# Binder positions and contacts on an SCP2 domain-containing protein

The target is an SCP2 domain-containing protein from Lachnospiraceae.

Target sequence: MRLRKHLSIGVKKAVSSIVLSVLFGAFKQLSVMDSRMKEEVASWDDGIIYCLKASKSGPTLILQKQGTSIYRLKSAPLSYHDIMIQFKNIDTAFKVLTGQMGLAKAYSAHAFTLQGDIQKTMSFCRCADLAEGYLFPKVMSRRILKEVPKKEHFTLTVYLRILIGFLNGSCRMVPMVSNEKR

Starting minibinder, the first baseline: GTRVFFDYDPDSDTHKVIVVLADGRVVILAGLREDNPAWQRIRQKFFEYLLAGREVDQAEFARFVLAQ

Computed backbone of the complex, before any changes:
């Protein structure tokens, strides 16, 4: 009997929300620790917003580049060049966010929609893959890339840096900064 | 340079592909339902870039999109 197959929607939303918070914490720390993540974030336009939604009304991660750093937002209106990745349902989002399904398989199954600049979307996905490599090394085969990132010796350090970032307020939600006065 | 954008309208459940050419012309493929063959080919091509994990050649991708 496989009792775990029948997790409630509320549990899936709660876990997804936690994973999205941890993902942001990983982005925040790796953007200054990992040379590849640092390079990706440096290439982003100032003020760009990335939004990852576990469902239309479900748990949401909103990230904005403000100056040379990245911050989490509570809400933001999106412009046409901002990135939205939205899962169609919480069930698939839960599987992807917990490492049970790779992003490539989820995309081929039409599990989420994409809005915005496709090149920045690719940059975000590469960053997410780097973060997953540090957070979920045992589930690497379910990732969207065939090659596994080589930074496993940073796993415990990254976990500690993420934890410290939550404790010192680095991951608190901040107001959106508008770089366009229009 | 040439830029490509995806858009999605949740009310109509349709996709849009916006191509901004290097000379400033804008071409829009709109009203693309999930089962539209042109959208399926465009989505699959983008998926190939996603799997490779490399920068998108936006001029090449734009030419592919406009040929659909």

Every structure, contact and change in binding described here is computed by a model that scores predicted interfaces; none is measured.

## Strand 1, helix 1 and the loop at 53–56

The first variant carries D7E + E55K, and computed binding is essentially unchanged, so the baseline stays. In the baseline, D7 on strand 1 hydrogen-bonds to the target's Q115, while E55, in the loop between the binder's helices, hydrogen-bonds to the target's Q119. E7 only grazes L114 and Q115, and K55 has slight contact with E39 and R126. The backbone of R54 gains a hydrogen bond to R126, which may offset part of the loss.

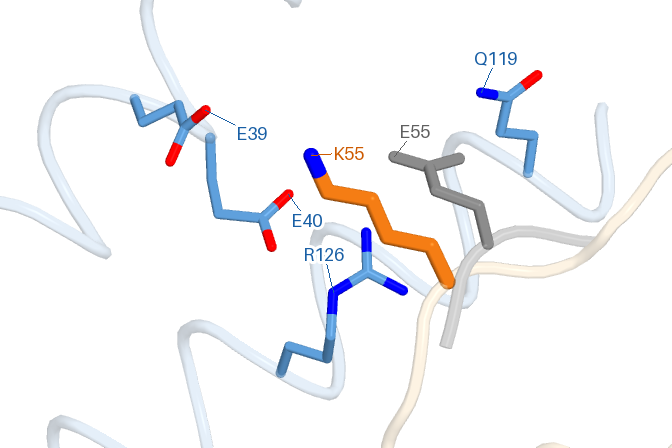
Close-up of E55K, with the old side chain gray, the new one orange, and the target's E39, E40, Q119 and R126 blue. These views use one predicted model apiece and draw its polar contacts as dashes; the text follows the consensus of the predictions, so the two can differ.

F47H + L51E changes two helix 1 residues, and computed binding goes up; this variant becomes the baseline. F47 rests against the target's A104, Y107 and S108. H47 keeps all three contacts and adds a side-chain hydrogen bond to the backbone of A104, a polar interaction phenylalanine cannot make. L51 has only light contact with A104, I144 and L145, and E51 keeps just the touch on A104. The histidine's added bond is a plausible source of the gain, but the pair is not separated here.

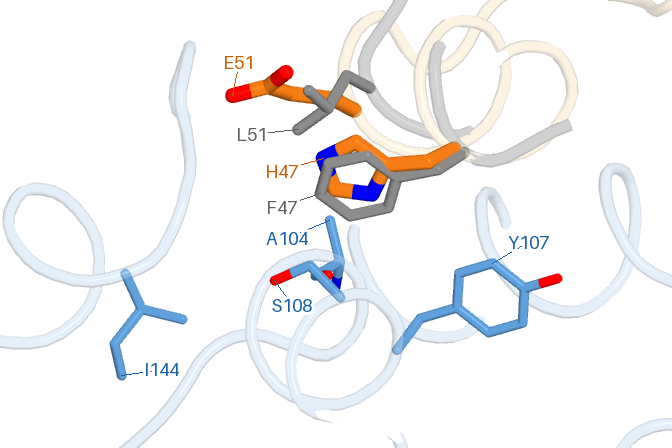
Close-up of F47H and L51E beside the target's A104, Y107, S108 and I144.

With E55K + V56I, computed binding holds level and the baseline is kept. K55 again gives up the contacts with the target's Q119, leaving a faint one with R126. V56 sits against M122, and its backbone hydrogen-bonds to Q119; I56 covers both I118 and M122 but no longer shows that backbone bond. Q58 picks up a hydrogen bond to Q119. The larger aliphatic side chain and the new polar contact probably balance what is lost.

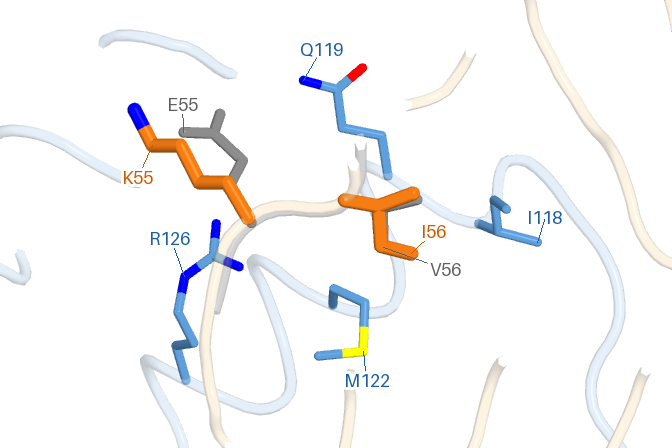
Close-up of V56I and E55K near the target's I118, Q119, M122 and R126.

## Helix 1 against the target's Y107 and H110

Y8F + H47F is computed to be unfavorable, and the baseline stands. F8 on strand 1 still contacts the target's T113 and adds Q115. F47, which restores the original residue, loses the hydrogen bond to the backbone of A104 and the contact with Y107, keeping A104 and S108. The missing polar bond fits the drop, although Y8F also removes a hydroxyl group and may contribute.

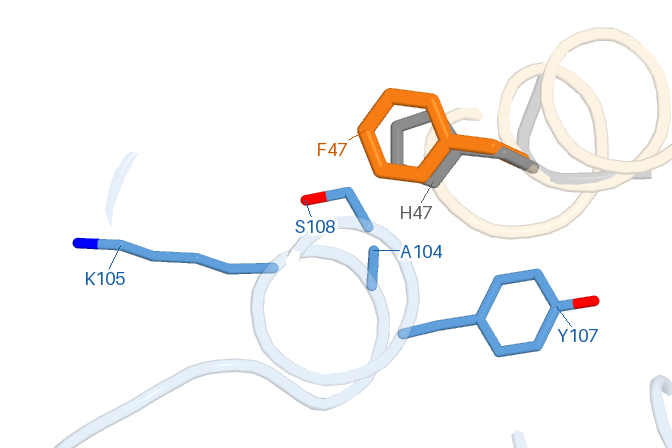
Close-up of H47F beside the target's A104, K105, Y107 and S108.

Computed binding goes down sharply for R43L + Q58H, which is not carried forward. R43 in helix 1 hydrogen-bonds to the target's H110 and to the backbone of Y107, and lies against both residues. L43 keeps only the contact with Y107. On helix 2, H58 still touches Q119, as Q58 does. A leucine side chain has no polar group to replace those hydrogen bonds, a likely reason for much of the loss.

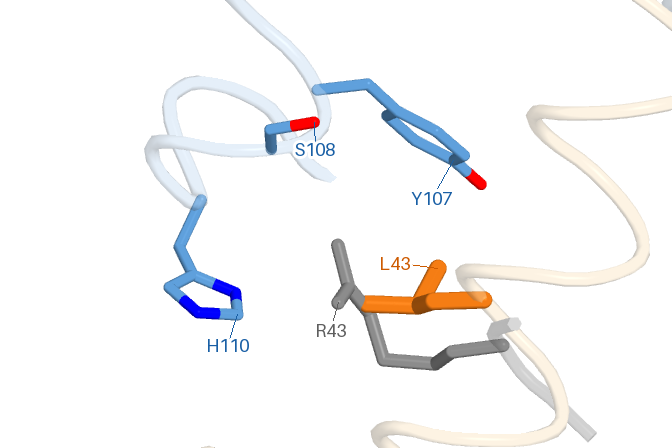
Close-up of R43L beside the target's Y107, S108 and H110.

## Strand 1 near the target's Y80 and H81

F5I + E51D leaves computed binding about where it is, and the baseline does not move. F5 on strand 1 reaches the target's Y80, H81, G116 and D117; I5 keeps only the last two. D51 makes somewhat fuller contact with A104 than E51 does. E55 loses Q119, while Q58 gains hydrogen bonds to D117 and Q119. The smaller side chain at position 5 seems tolerable, perhaps because these new polar contacts compensate.

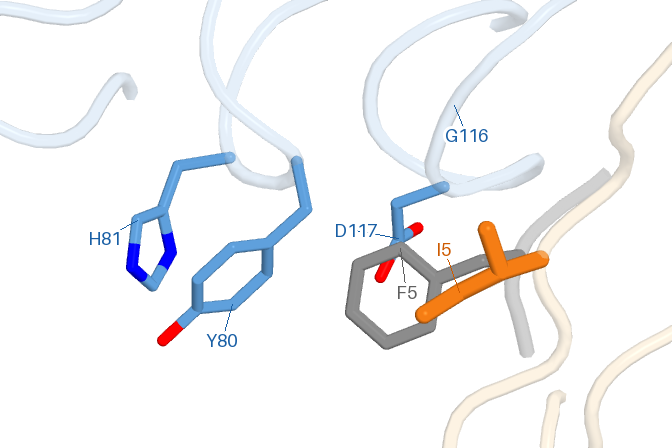
Close-up of F5I near the target's Y80, H81, G116 and D117.

F5W + F46D is computed to be strongly unfavorable, so the baseline remains. The model gives no reliable placement for this variant, and its new contacts cannot be read. In the baseline, F46 on helix 1 lies among the target's Y107, L114, I118 and M122. Placing a negative charge in that largely hydrophobic group is a likely problem, but the share due to F5W is unknown.

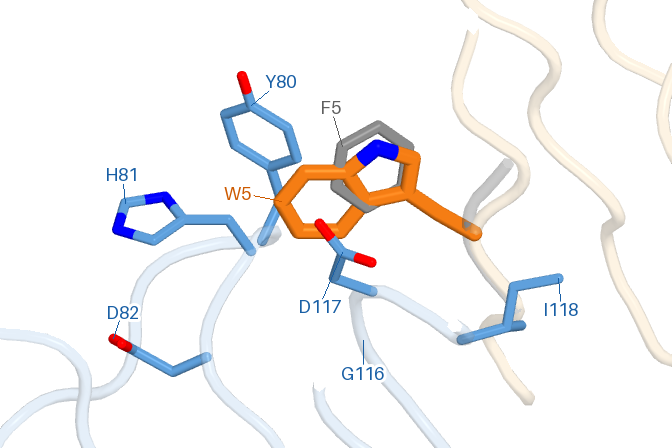
Close-up of F5W, laid onto the earlier design's pose, near the target's Y80, H81, D82, G116, D117 and I118.

## Position 43 and the strand 1 core

For R43W + Q58Y computed binding goes down, and the baseline is retained. W43 keeps the hydrogen bonds to the target's H110 and the backbone of Y107, and extends onto F112 and L114. Y58 gains a hydrogen bond to D117 and a contact with I118. Elsewhere, H47 loses its hydrogen bond to A104, and R3 comes near the target's K120, which has the same charge. That repulsion may cost something, but the contacts as a whole do not explain the result.

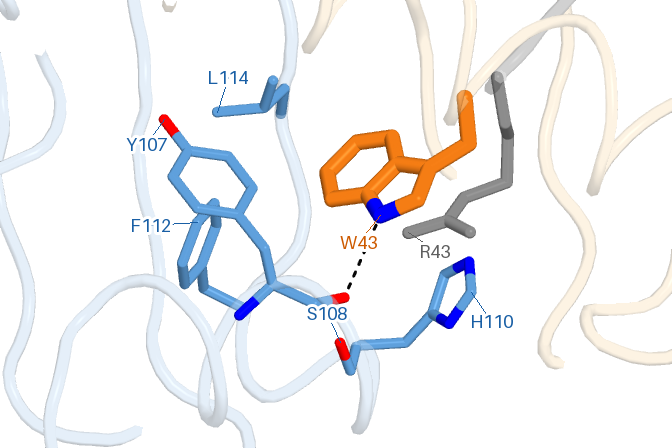
Close-up of R43W beside the target's Y107, S108, H110, F112 and L114.

F6R + E34L brings a large fall in computed binding and is set aside. Again there is no dependable pose. In the baseline, F6 on strand 1 covers the target's L114 and I118, and its backbone pairs with that of G116; E34, in a loop, hydrogen-bonds to H110. Arginine brings charge to a hydrophobic spot and leucine cannot replace the bond to H110, so either mutation could be costly.

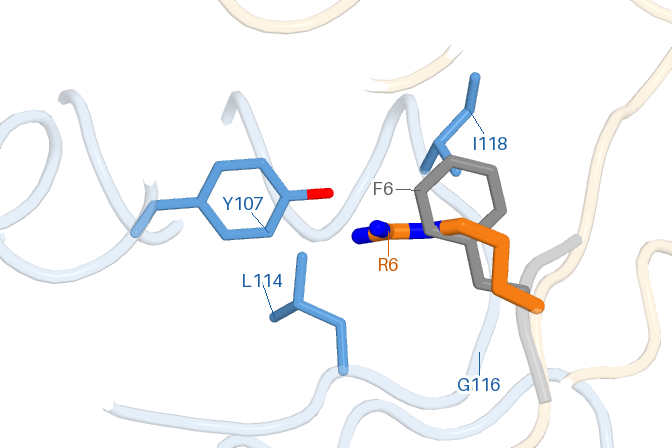
Close-up of F6R, laid onto the earlier design's pose, near the target's Y107, L114, G116 and I118.

## Strand 1 and helix 1 together

F5Q + D7S is computed to be neutral, and the baseline holds. Q5 loses the target's Y80 and H81 but still lies against G116 and D117. S7 gives up the hydrogen bond to Q115, leaving only light contact there and at L114. V56 gains I118 as E55 loses Q119. Apparently neither the aromatic ring at position 5 nor the acid at position 7 is essential in this setting.

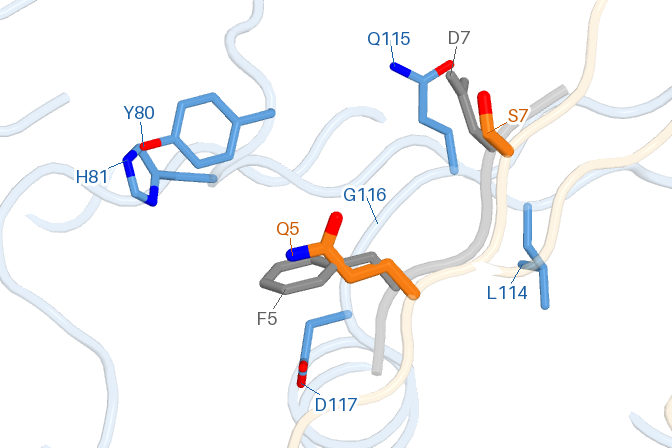
Close-up of F5Q and D7S near the target's Y80, H81, L114, Q115, G116 and D117.

F5Y + F46Y lowers computed binding, leaving the baseline in place. Y5 preserves every contact of F5. Y46 likewise keeps the target's Y107, L114, I118 and M122, and adds a hydrogen bond to the backbone of I118. The contact list therefore gives no reason for the drop; one possibility is that an added hydroxyl is costly to bury among hydrophobic side chains.

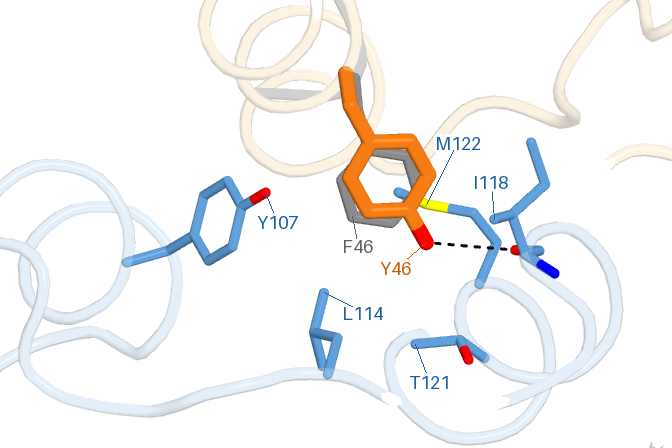
Close-up of F46Y among the target's Y107, L114, I118, T121 and M122.

F5I + R43P is computed to be highly unfavorable, and the baseline is unchanged. I5 retains only the target's G116. P43 still touches Y107 but loses both of arginine's hydrogen bonds and the contact with H110. E34 also loses its bond to H110, and H47 trades its bond at A104 for one to S108. Since F5I is neutral alongside E51D, suspicion falls on R43P, whose side chain cannot hydrogen-bond.

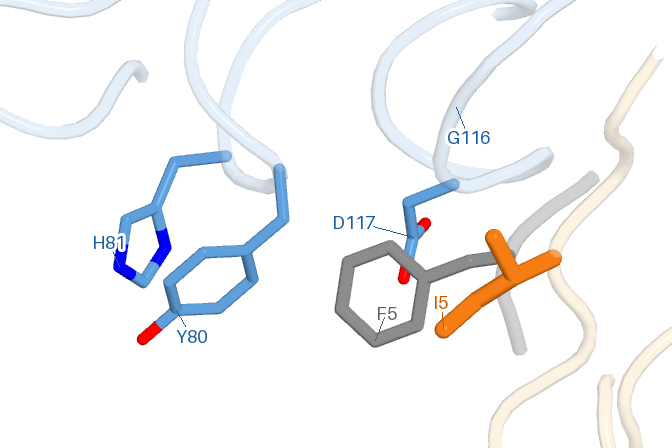
Close-up of F5I near the target's Y80, H81, G116 and D117.

## The 53–56 loop and strand 1

E51Q + G53V is unfavorable by computation, and the baseline stays in use. Q51 contacts the target's A104 more fully than E51, and V53 settles against R126, where G53 has only a light touch. Meanwhile F5 loses Y80 and H81, and E55 loses Q119. Similar losses accompany the neutral F5Q + D7S, so these contacts do not account for the decline.

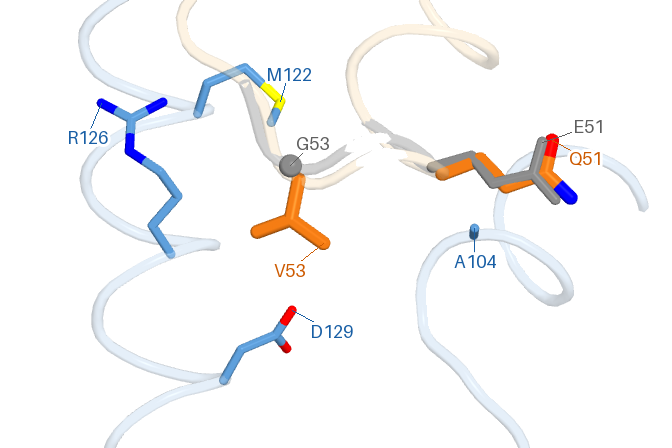
Close-up of G53V and E51Q near the target's A104, M122, R126 and D129.

F6N + G53P also sends computed binding down, and the baseline persists. N6 keeps the backbone pairing with the target's G116 and hydrogen-bonds to the backbone of L114, but no longer covers L114 and I118. P53 has no lasting contact with the target. Swapping a large aromatic side chain for a small polar one probably hurts at position 6, though G53P may add to the loss.

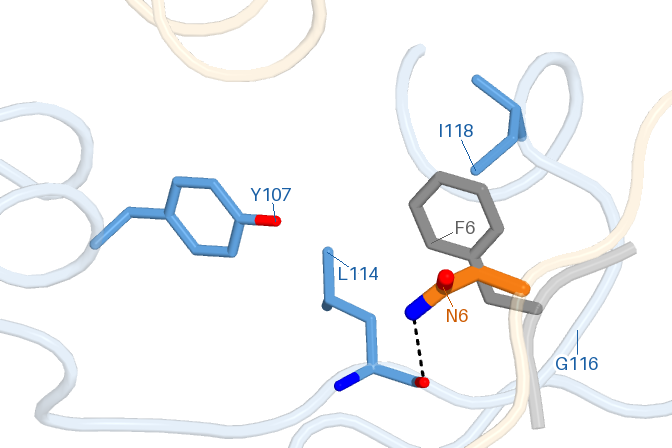
Close-up of F6N near the target's Y107, L114, G116 and I118.

Computed binding goes up with R3K + D7G, and this variant becomes the new baseline. The visible contacts suggest otherwise: K3 loses the salt bridges that R3 makes with the target's D45 and D117, and G7 has no side chain to hydrogen-bond with Q115. In return, Y8 reaches Q115 and V56 reaches I118, while E55 loses Q119. These contacts do not clearly explain the gain, and the two mutations are not separated.

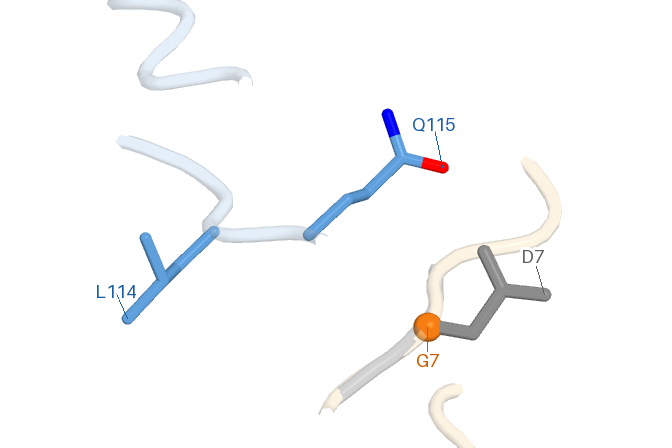
Close-up of D7G beside the target's L114 and Q115.

## F6, R43 and the loop beside them

F6A + R43Y is computed to be strongly unfavorable, and the baseline is kept. A6 retains the backbone pairing with the target's G116 but loses L114 and I118. Y43 holds its contacts with Y107 and H110 and adds a hydrogen bond to the backbone of H110. With position 43 still well connected, the small alanine side chain is the likelier weakness, although the loss of arginine's charge may also matter.

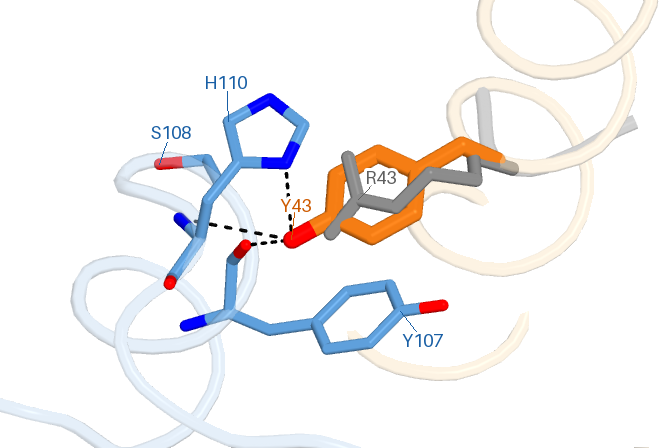
Close-up of R43Y beside the target's Y107, S108 and H110.

F5W + F6R cuts computed binding heavily, so the baseline is not replaced. W5 hydrogen-bonds to the backbone of the target's Y80 and touches Q115, but loses H81 and D117. R6 still reaches L114 and I118, and adds Y107 with a hydrogen bond. More contacts do not rescue the variant; a positive charge against hydrophobic L114 and I118 is a probable cost.

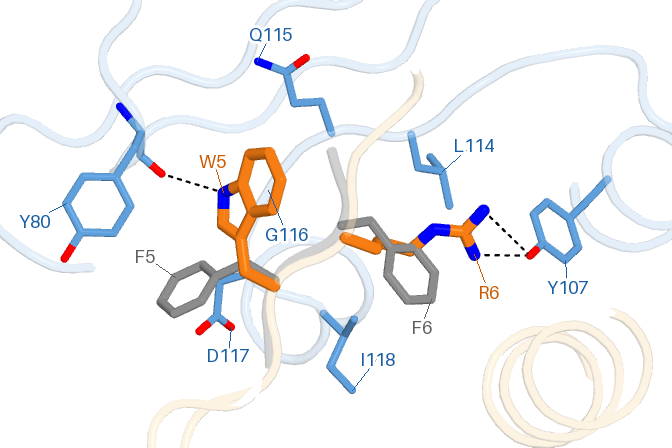
Close-up of F6R and F5W near the target's Y80, Y107, L114, Q115, G116, D117 and I118.

R54E + V56I makes no real difference to computed binding, and the baseline carries on. E54 has the same faint contact with the target's M122 and R126 as R54, despite its opposite charge. I56 keeps the backbone bond to Q119 and the contact with I118, and adds M122. The extra aliphatic contact seems too modest to matter.

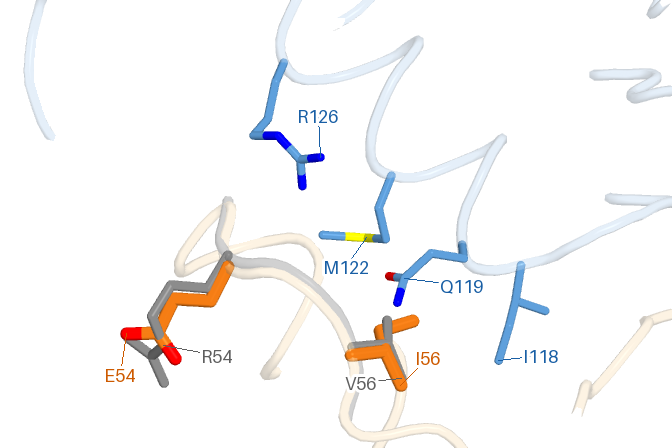
Close-up of V56I and R54E near the target's I118, Q119, M122 and R126.

The best design overall is the R3K + D7G variant, which also carries F47H + L51E. Its computed binding is far better than that of the starting design.

Final sequence: GTKVFFGYDPDSDTHKVIVVLADGRVVILAGLREDNPAWQRIRQKFHEYLEAGREVDQAEFARFVLAQ

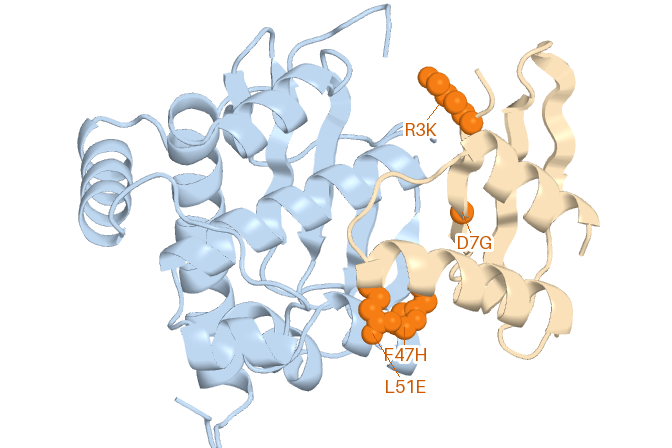
The whole final complex, with the target pale blue, the binder pale orange, and the side chains that differ from the start shown as orange spheres.

## What this target wants from a binder

The predictions favor a large, uncharged aromatic at position 6, against the target's L114 and I118: arginine, asparagine and alanine all appear in losing variants. Phenylalanine also looks best at position 46, among Y107, L114, I118 and M122, where aspartate and tyrosine accompany losses. Each of these mutations has a partner, so the size of its own effect is uncertain.

Arginine is favored at position 43, where it hydrogen-bonds to H110 and the backbone of Y107. Leucine, proline, tryptophan and tyrosine all coincide with losses, even when the contacts survive. Histidine suits position 47, with its bond to the backbone of A104, though no variant tests it alone.

Position 5 tolerates isoleucine or glutamine in some combinations, while tryptophan appears only in heavy losses. Isoleucine at 56 and lysine at 55 are neutral in the pairs tried. At position 7, glutamate and serine are neutral, and glycine comes with a gain shared with R3K. Glycine is the safer choice at 53, since valine and proline both accompany losses.

The main things to avoid are charge or lost bulk in the hydrophobic patch around L114 and I118, and giving up arginine beside H110. A longer contact list alone is a poor guide: several variants gain contacts and still lose computed binding.